# Nanobody design against an XRE-family HTH domain

The target is a DNA-binding transcriptional regulator from Clostridium with an XRE-family helix-turn-helix (HTH) domain.

Target sequence, which may cover only part of the protein: MINIGKNLKDYREKSNLTQQQVADAIGVSKGAIGHWENNVRSVNLVIIERLAKLYSTSASSLIGDENYKIKTSENVNLLDKIILDLANEGYFQDDKGFEDLDKSHKQILIGALNSHIKKILNK

Starting nanobody (VHH), numbered sequentially along the chain: QVQLQESGGGLVQAGGSLRLSCAASGRTFSIKAMGWFRQAPGKEREFVAAIHLEFGVTKYVDSVKGRFTISRDNSKNTVYLEMNSLKPEDTAVYYCGASRKWLANGNALEEVNYWGQGTQVTVSS

Every structure and outcome described here is computed, and none rests on a binding measurement.

## Trial 1: F55L

Replacing F55 in the binder's CDR2 with leucine is predicted to destabilize the complex. In the starting design, the phenyl ring lies against target A25, I26, K53 and L54, a largely nonpolar patch. With leucine, the nanobody cannot be placed reliably on the target, so no new contacts can be assigned. Leucine is hydrophobic too, but smaller and not flat, and it may cover this patch less well. The starting design remains the parent sequence.

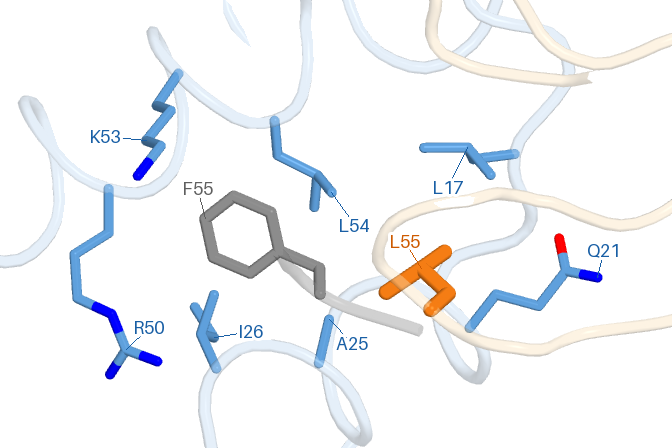
F55L near target A25, I26, K53 and L54, with the old side chain in gray, the new one in orange and target residues in blue. Only one of the repeated predictions is pictured each time, with dashes for its possible hydrogen bonds; the description keeps to bonds found in a majority of the models.

## Trial 2: F55I/K59H

This pair of CDR2 replacements comes out behind in the prediction. In the parent sequence, binder F55 covers target A25, I26, K53 and L54, while binder K59 rests against target N16. The variant's binding mode is uncertain. Losing the aromatic ring is a plausible cause, as with leucine, but the effects of the two replacements cannot be separated here. Neither is kept.

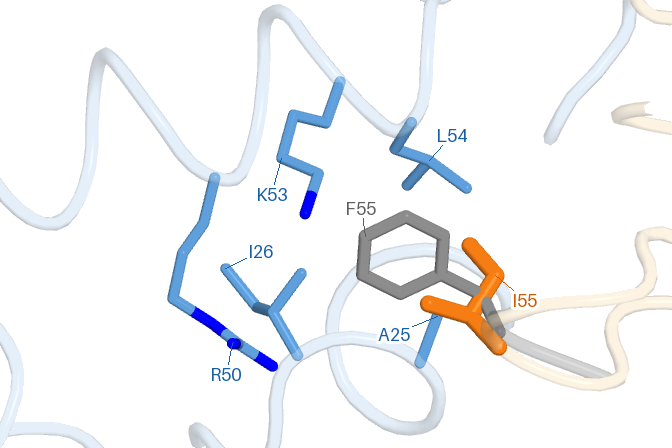
F55I, overlaid on the parent's pose, with target A25, I26, R50, K53 and L54.

## Trial 3: K59H

With K59H alone, the modelled interface improves greatly. Histidine sits against the target loop residue N16, as lysine did, and the differences appear elsewhere. Binder E54 now lies closely against target K53, its salt-bridge partner, and binder V57 reaches target Q21 and L54 in addition to L17. In CDR3, binder A104 loses its contact with target S15.

Exchanging a long, flexible cation for a compact, mostly neutral ring may let CDR2 settle closer to the target. The result also points to F55I as the liability in trial 2. The K59H variant becomes the parent sequence.

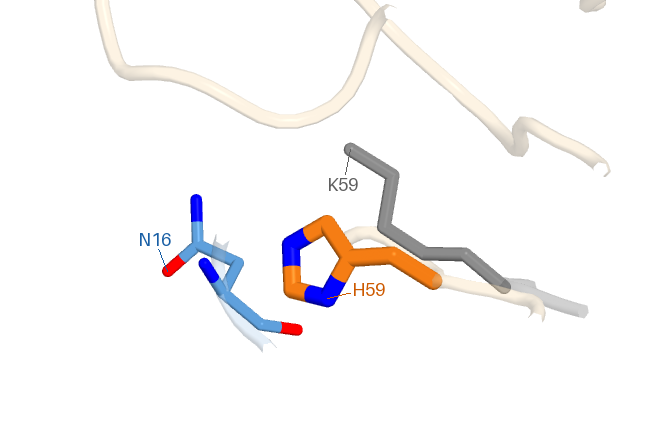
K59H beside target N16.

## Trial 4: A104G

A104G, in the binder's CDR3, is predicted to stabilize the complex. Both alanine and glycine form a hydrogen bond to target N16 through their backbone, so the contacts do not explain the gain. Glycine lacks the methyl group and can adopt a wider range of backbone angles, which might let the loop make that bond with less strain. G104 joins H59 in the parent sequence.

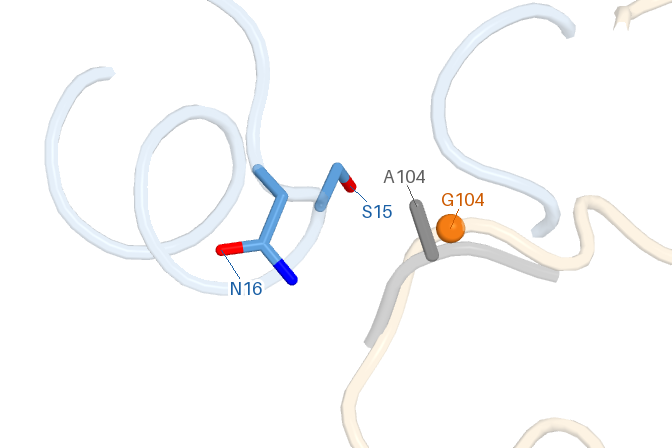
A104G with target S15 and N16.

## Trial 5: V57L

The modelled interface deteriorates sharply when V57 in the binder's CDR2 becomes leucine. Valine nestles among target L17, Q21 and L54, whereas the leucine variant finds no dependable position on the target. Both side chains are nonpolar, so shape is the likelier issue. Leucine is longer and branches farther from the backbone, and it may not fit a space that valine already fills. The parent sequence keeps V57.

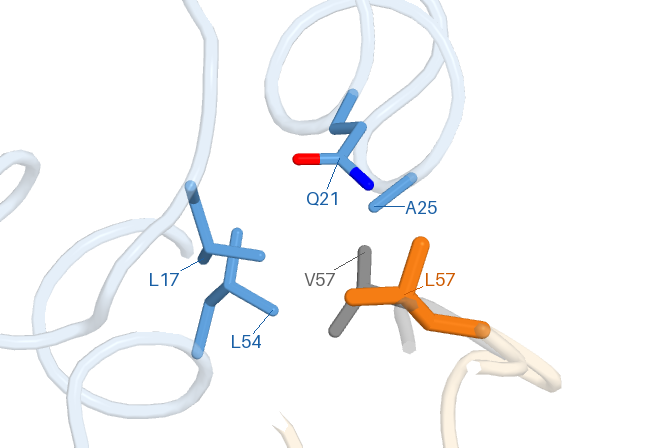
V57L among target L17, Q21, A25 and L54.

## Trial 6: H52F

H52F, also in CDR2, comes out far behind in the prediction. Binder H52 only grazes target K53 and L54, yet with phenylalanine the arrangement of the complex becomes uncertain. Such light contacts do not account for so large a loss. The smaller, polar imidazole may support the shape of CDR2, or a six-membered ring may crowd the neighboring residues. The replacement is dropped.

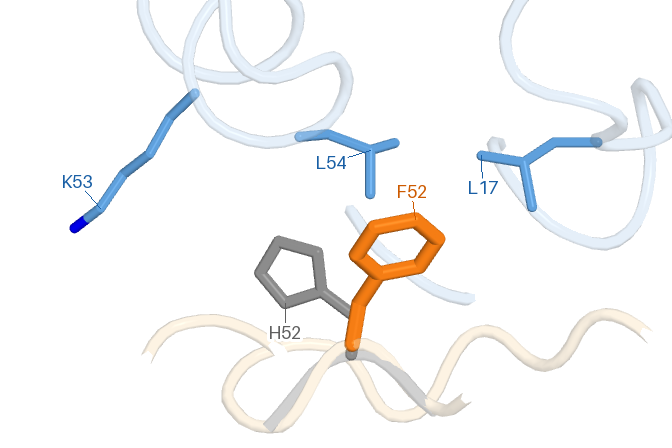
H52F, superimposed on the parent's pose, near target L17, K53 and L54.

## Trial 7: H59N

Asparagine in place of binder H59 is predicted to destabilize the complex. N59 preserves the contact with target N16 and adds hydrogen bonds to the target backbone at S15 and N16, so on contacts alone it would look like a gain. New hydrogen bonds must repay the cost of stripping water from both partners, and these may not. Since histidine outperforms both lysine and asparagine, its ring shape may be what suits this spot. H59 stays.

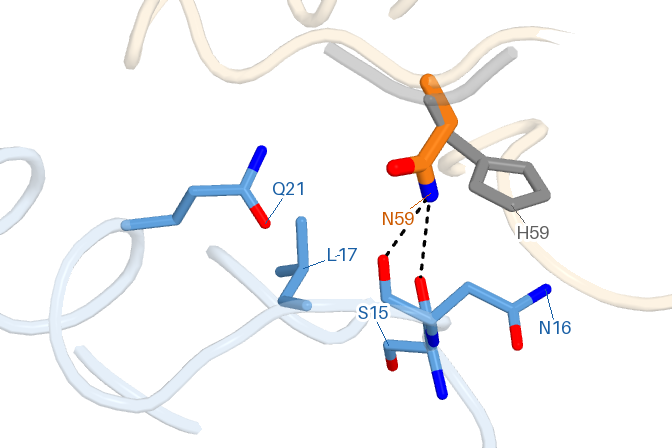
H59N with target S15, N16, L17 and Q21.

## Trial 8: N105Y/G106D

The modelled interface improves with these two neighboring CDR3 replacements. Before the change, binder N105 only skims target K14, S15 and N16, and binder G106 makes marginal contact with N16. Afterwards, Y105 lies against the helical target residues K14 and S15 and forms a hydrogen bond to the backbone of target Y55, while D106 forms one to target N16.

Tyrosine offers a broad ring with a polar tip, and aspartate is a good acceptor for an asparagine amide. Either could contribute, and this trial cannot divide the credit. Both enter the parent sequence, alongside H59 and G104.

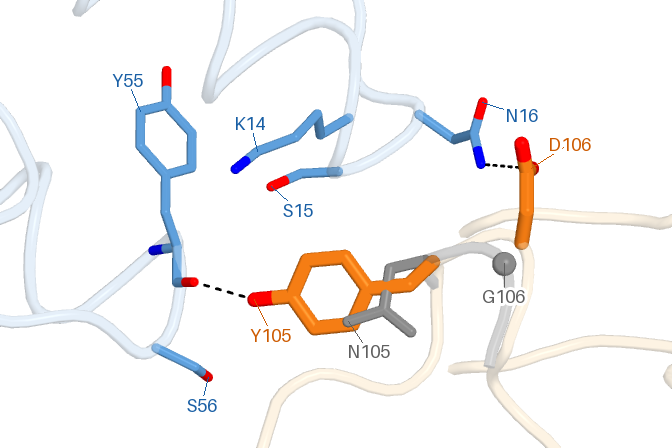
N105Y/G106D with target K14, S15, N16, Y55 and S56.

## Trial 9: T58A/Y105L

Combining T58A in CDR2 with Y105L in CDR3 puts the design behind in the prediction. Binder A58 retains the backbone hydrogen bond that threonine makes to target Q21. Binder L105 still touches target S15, but gives up tyrosine's contact with K14 and its hydrogen bond to the backbone of target Y55.

The visible losses are at position 105, though that does not establish the cause. Threonine favors an extended backbone more than alanine does, so T58A could also loosen the strand that follows the CDR2 turn. The parent sequence is unchanged.

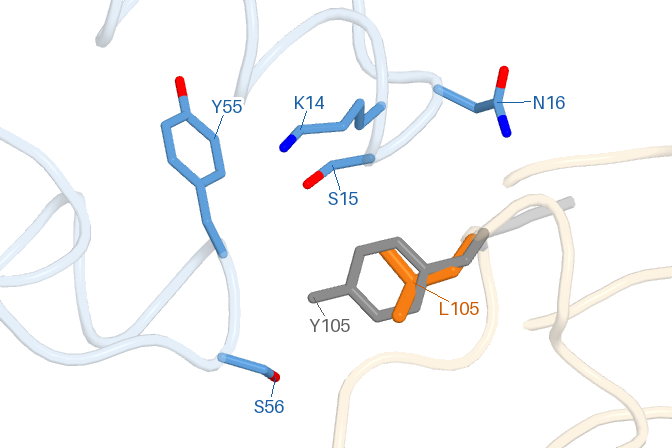
Y105L with target K14, S15, N16, Y55 and S56.

## Trial 10: T58Y

T58Y leaves the predicted stability of the complex about the same. Binder position 58 forms a hydrogen bond to target Q21 through its backbone, and tyrosine preserves it just as alanine did. The large ring picks up no further contact, which suggests that this side chain has little direct role in the interface. With no clear gain, T58 is retained.

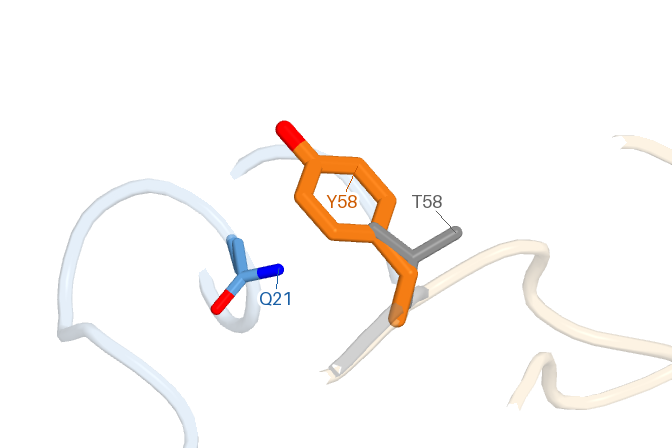
T58Y beside target Q21.

## Trial 11: F55I

On its own, F55I is predicted to destabilize the complex severely. In the current parent sequence, binder F55 lies across target A25, R50, K53 and L54, all in helices. With isoleucine, the prediction no longer settles on a trustworthy binding mode. A flat ring can rest against both nonpolar residues and the aliphatic stems of arginine and lysine, which a short, branched side chain probably does less well. This supports the reading of trial 2, and F55 is kept.

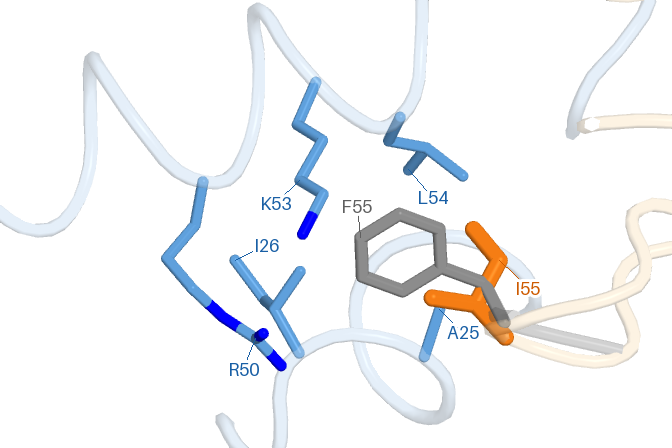
F55I, placed on the parent's pose, with target A25, I26, R50, K53 and L54.

## Trial 12: Y105T

The modelled interface holds roughly steady when binder Y105 becomes threonine. T105 merely brushes target K14, S15 and N16, without tyrosine's close fit against K14 and S15 or its hydrogen bond to the backbone of target Y55.

Those interactions therefore seem to be worth less than their appearance suggests. D106 may have supplied much of the gain in trial 8, although it is never tested alone. Likewise, losing tyrosine's contacts is probably not enough to explain trial 9, where T58A or leucine itself could be responsible. Y105 stays in the parent sequence.

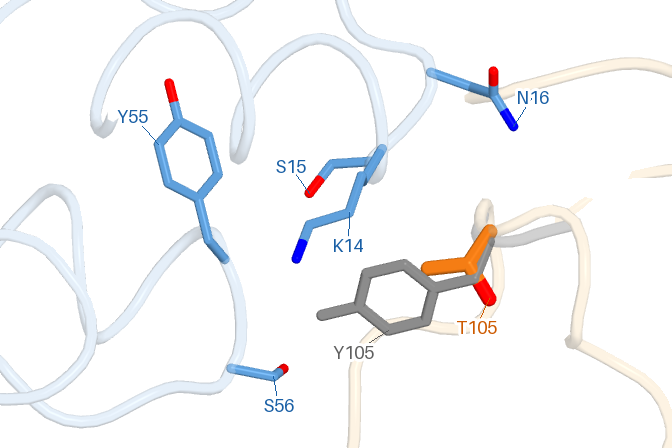
Y105T with target K14, S15, N16, Y55 and S56.

## Trial 13: G104P/D106S

These CDR3 replacements together come out well behind in the prediction, a large loss. In the parent sequence, the backbone of binder G104 and residue D106 each form a hydrogen bond to target N16. The variant cannot be positioned with any certainty. Proline restricts the backbone and has no amide hydrogen to donate, while serine is shorter than aspartate and uncharged. Either change could disturb the hold on N16, and both are discarded.

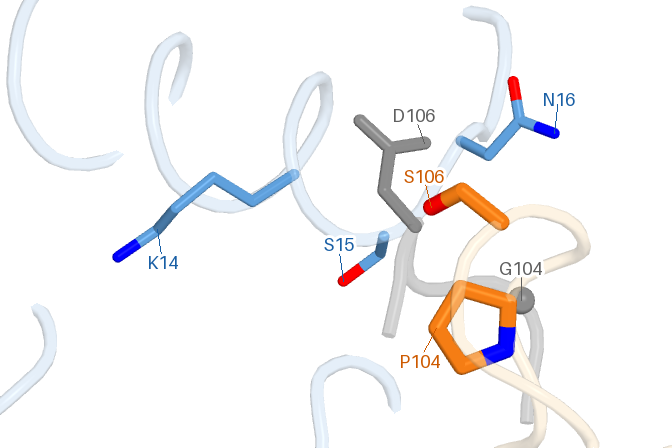
G104P/D106S near target K14, S15 and N16.

## Trial 14: F55W

Tryptophan at binder position 55 makes the modelled interface deteriorate markedly. Phenylalanine's fit against target A25, R50, K53 and L54 gives way to a poorly defined complex. Aromatic character is evidently not enough, and the indole may be too bulky for the patch. Taken with leucine and isoleucine, this suggests a narrow preference in size and shape. The parent sequence retains F55.

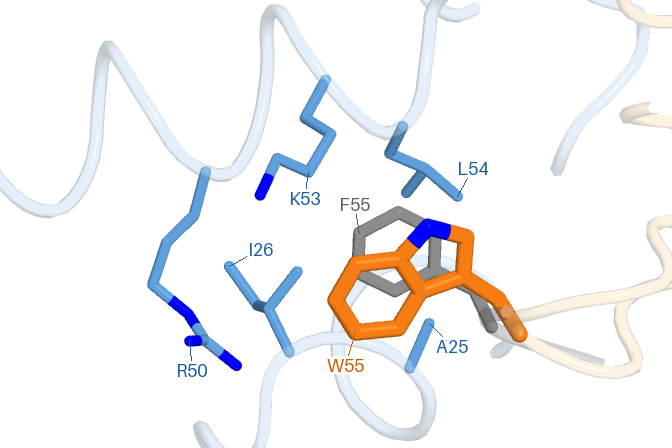
F55W with target A25, I26, R50, K53 and L54.

## Trial 15: H52Y

H52Y is predicted to destabilize the complex strongly. As with phenylalanine, exchanging a binder residue that only lightly contacts target K53 and L54 leaves the nanobody's placement in doubt. Tyrosine's hydroxyl restores some polarity without rescuing the design, so ring size or the particular hydrogen-bonding geometry of histidine may be what matters. H52 remains.

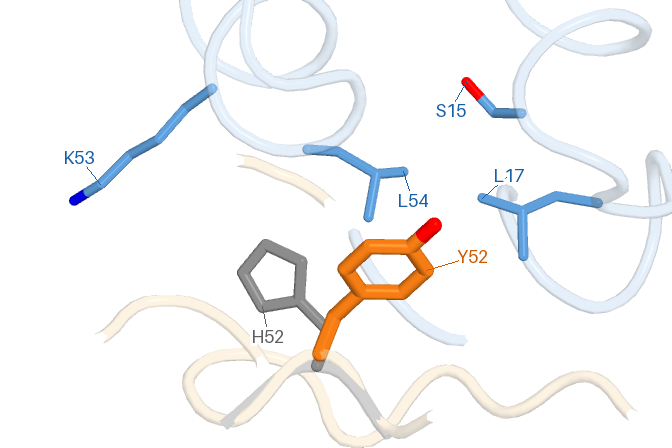
H52Y, overlaid on the parent's pose, with target S15, L17, K53 and L54.

## Trial 16: F55Y

Changing binder F55 to tyrosine sends the design far behind in the prediction. The replacement only adds a hydroxyl to the ring that covers target A25, R50, K53 and L54, yet no reliable binding mode emerges. That hydroxyl might clash with the target or be buried without a hydrogen-bond partner. Phenylalanine, which outperforms every alternative tried here, is kept.

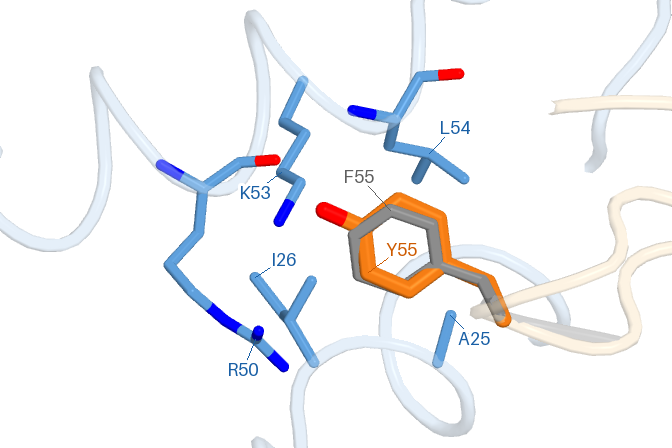
F55Y with target A25, I26, R50, K53 and L54.

## Trial 17: H59K/G104A

The modelled interface deteriorates greatly when these two binder positions return to their starting residues. K59 makes only glancing contact with target N16, and A104 leans on target S15 in place of glycine's backbone hydrogen bond to N16. Binder V57 loses target Q21 and L54, and binder Y105 loses target K14, although F55 regains target I26.

The shifts around V57 reverse those in trial 3, supporting the idea that H59 helps seat CDR2. The two reversions cannot be weighed separately here, but Y105 and D106 do not compensate for them. The parent sequence stands.

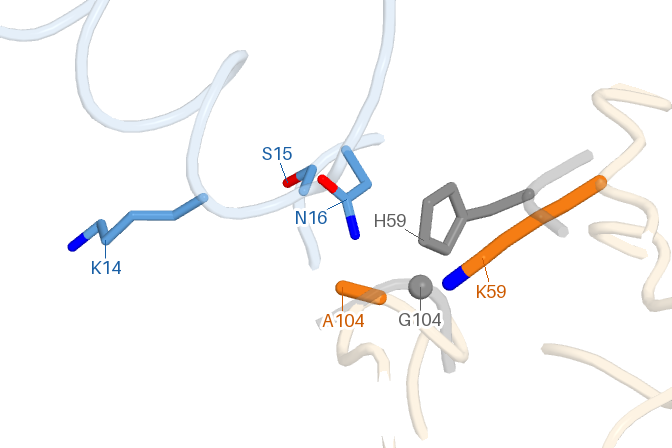
H59K/G104A with target K14, S15 and N16.

## The final design

The best design overall is the one from trial 8, carrying K59H/A104G/N105Y/G106D. It comes out far ahead of the starting nanobody in the prediction, and its interface is modelled with confidence.

Final sequence: QVQLQESGGGLVQAGGSLRLSCAASGRTFSIKAMGWFRQAPGKEREFVAAIHLEFGVTHYVDSVKGRFTISRDNSKNTVYLEMNSLKPEDTAVYYCGASRKWLGYDNALEEVNYWGQGTQVTVSS

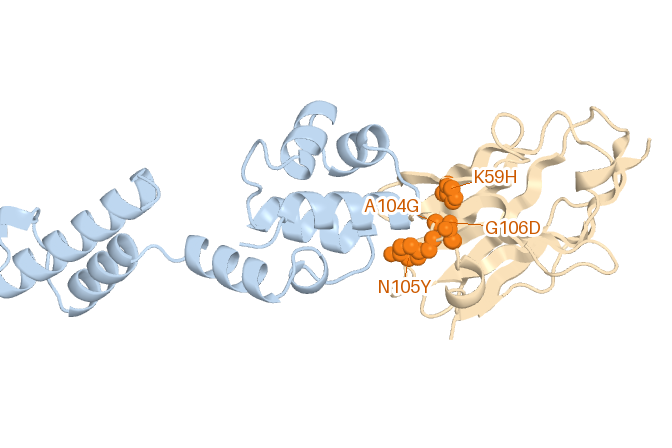
The whole final complex, with the target in pale blue, the binder in pale orange and the side chains that differ from the start as orange spheres.

## What this target wants from a binder

The predictions favor a closely fitted CDR2. Binder position 55 needs phenylalanine against target A25, R50, K53 and L54, and position 57 suits a compact valine among target L17, Q21 and L54. Histidine is preferred at position 59, beside target N16, and at position 52 despite its light contacts. Binder E54 supplies a salt bridge to target K53, though it is never varied.

In CDR3, the predictions favor glycine at position 104 and support keeping D106, both hydrogen-bonded to target N16. Binder W102 lies against target S15 and L17 and forms backbone-mediated hydrogen bonds with S15 and S56, while binder K101 rests on target S56. Neither is tested by replacement. There is more freedom at binder positions 58 and 105, where threonine and tyrosine fare about equally.

The predictions argue against aliphatic or larger aromatic residues at binder position 55, leucine at 57, six-membered rings at 52, and lysine or asparagine at 59. They also disfavor T58A/Y105L and G104P/D106S as pairs. On this surface, a good fit of shape appears to count for more than added bulk or extra hydrogen bonds.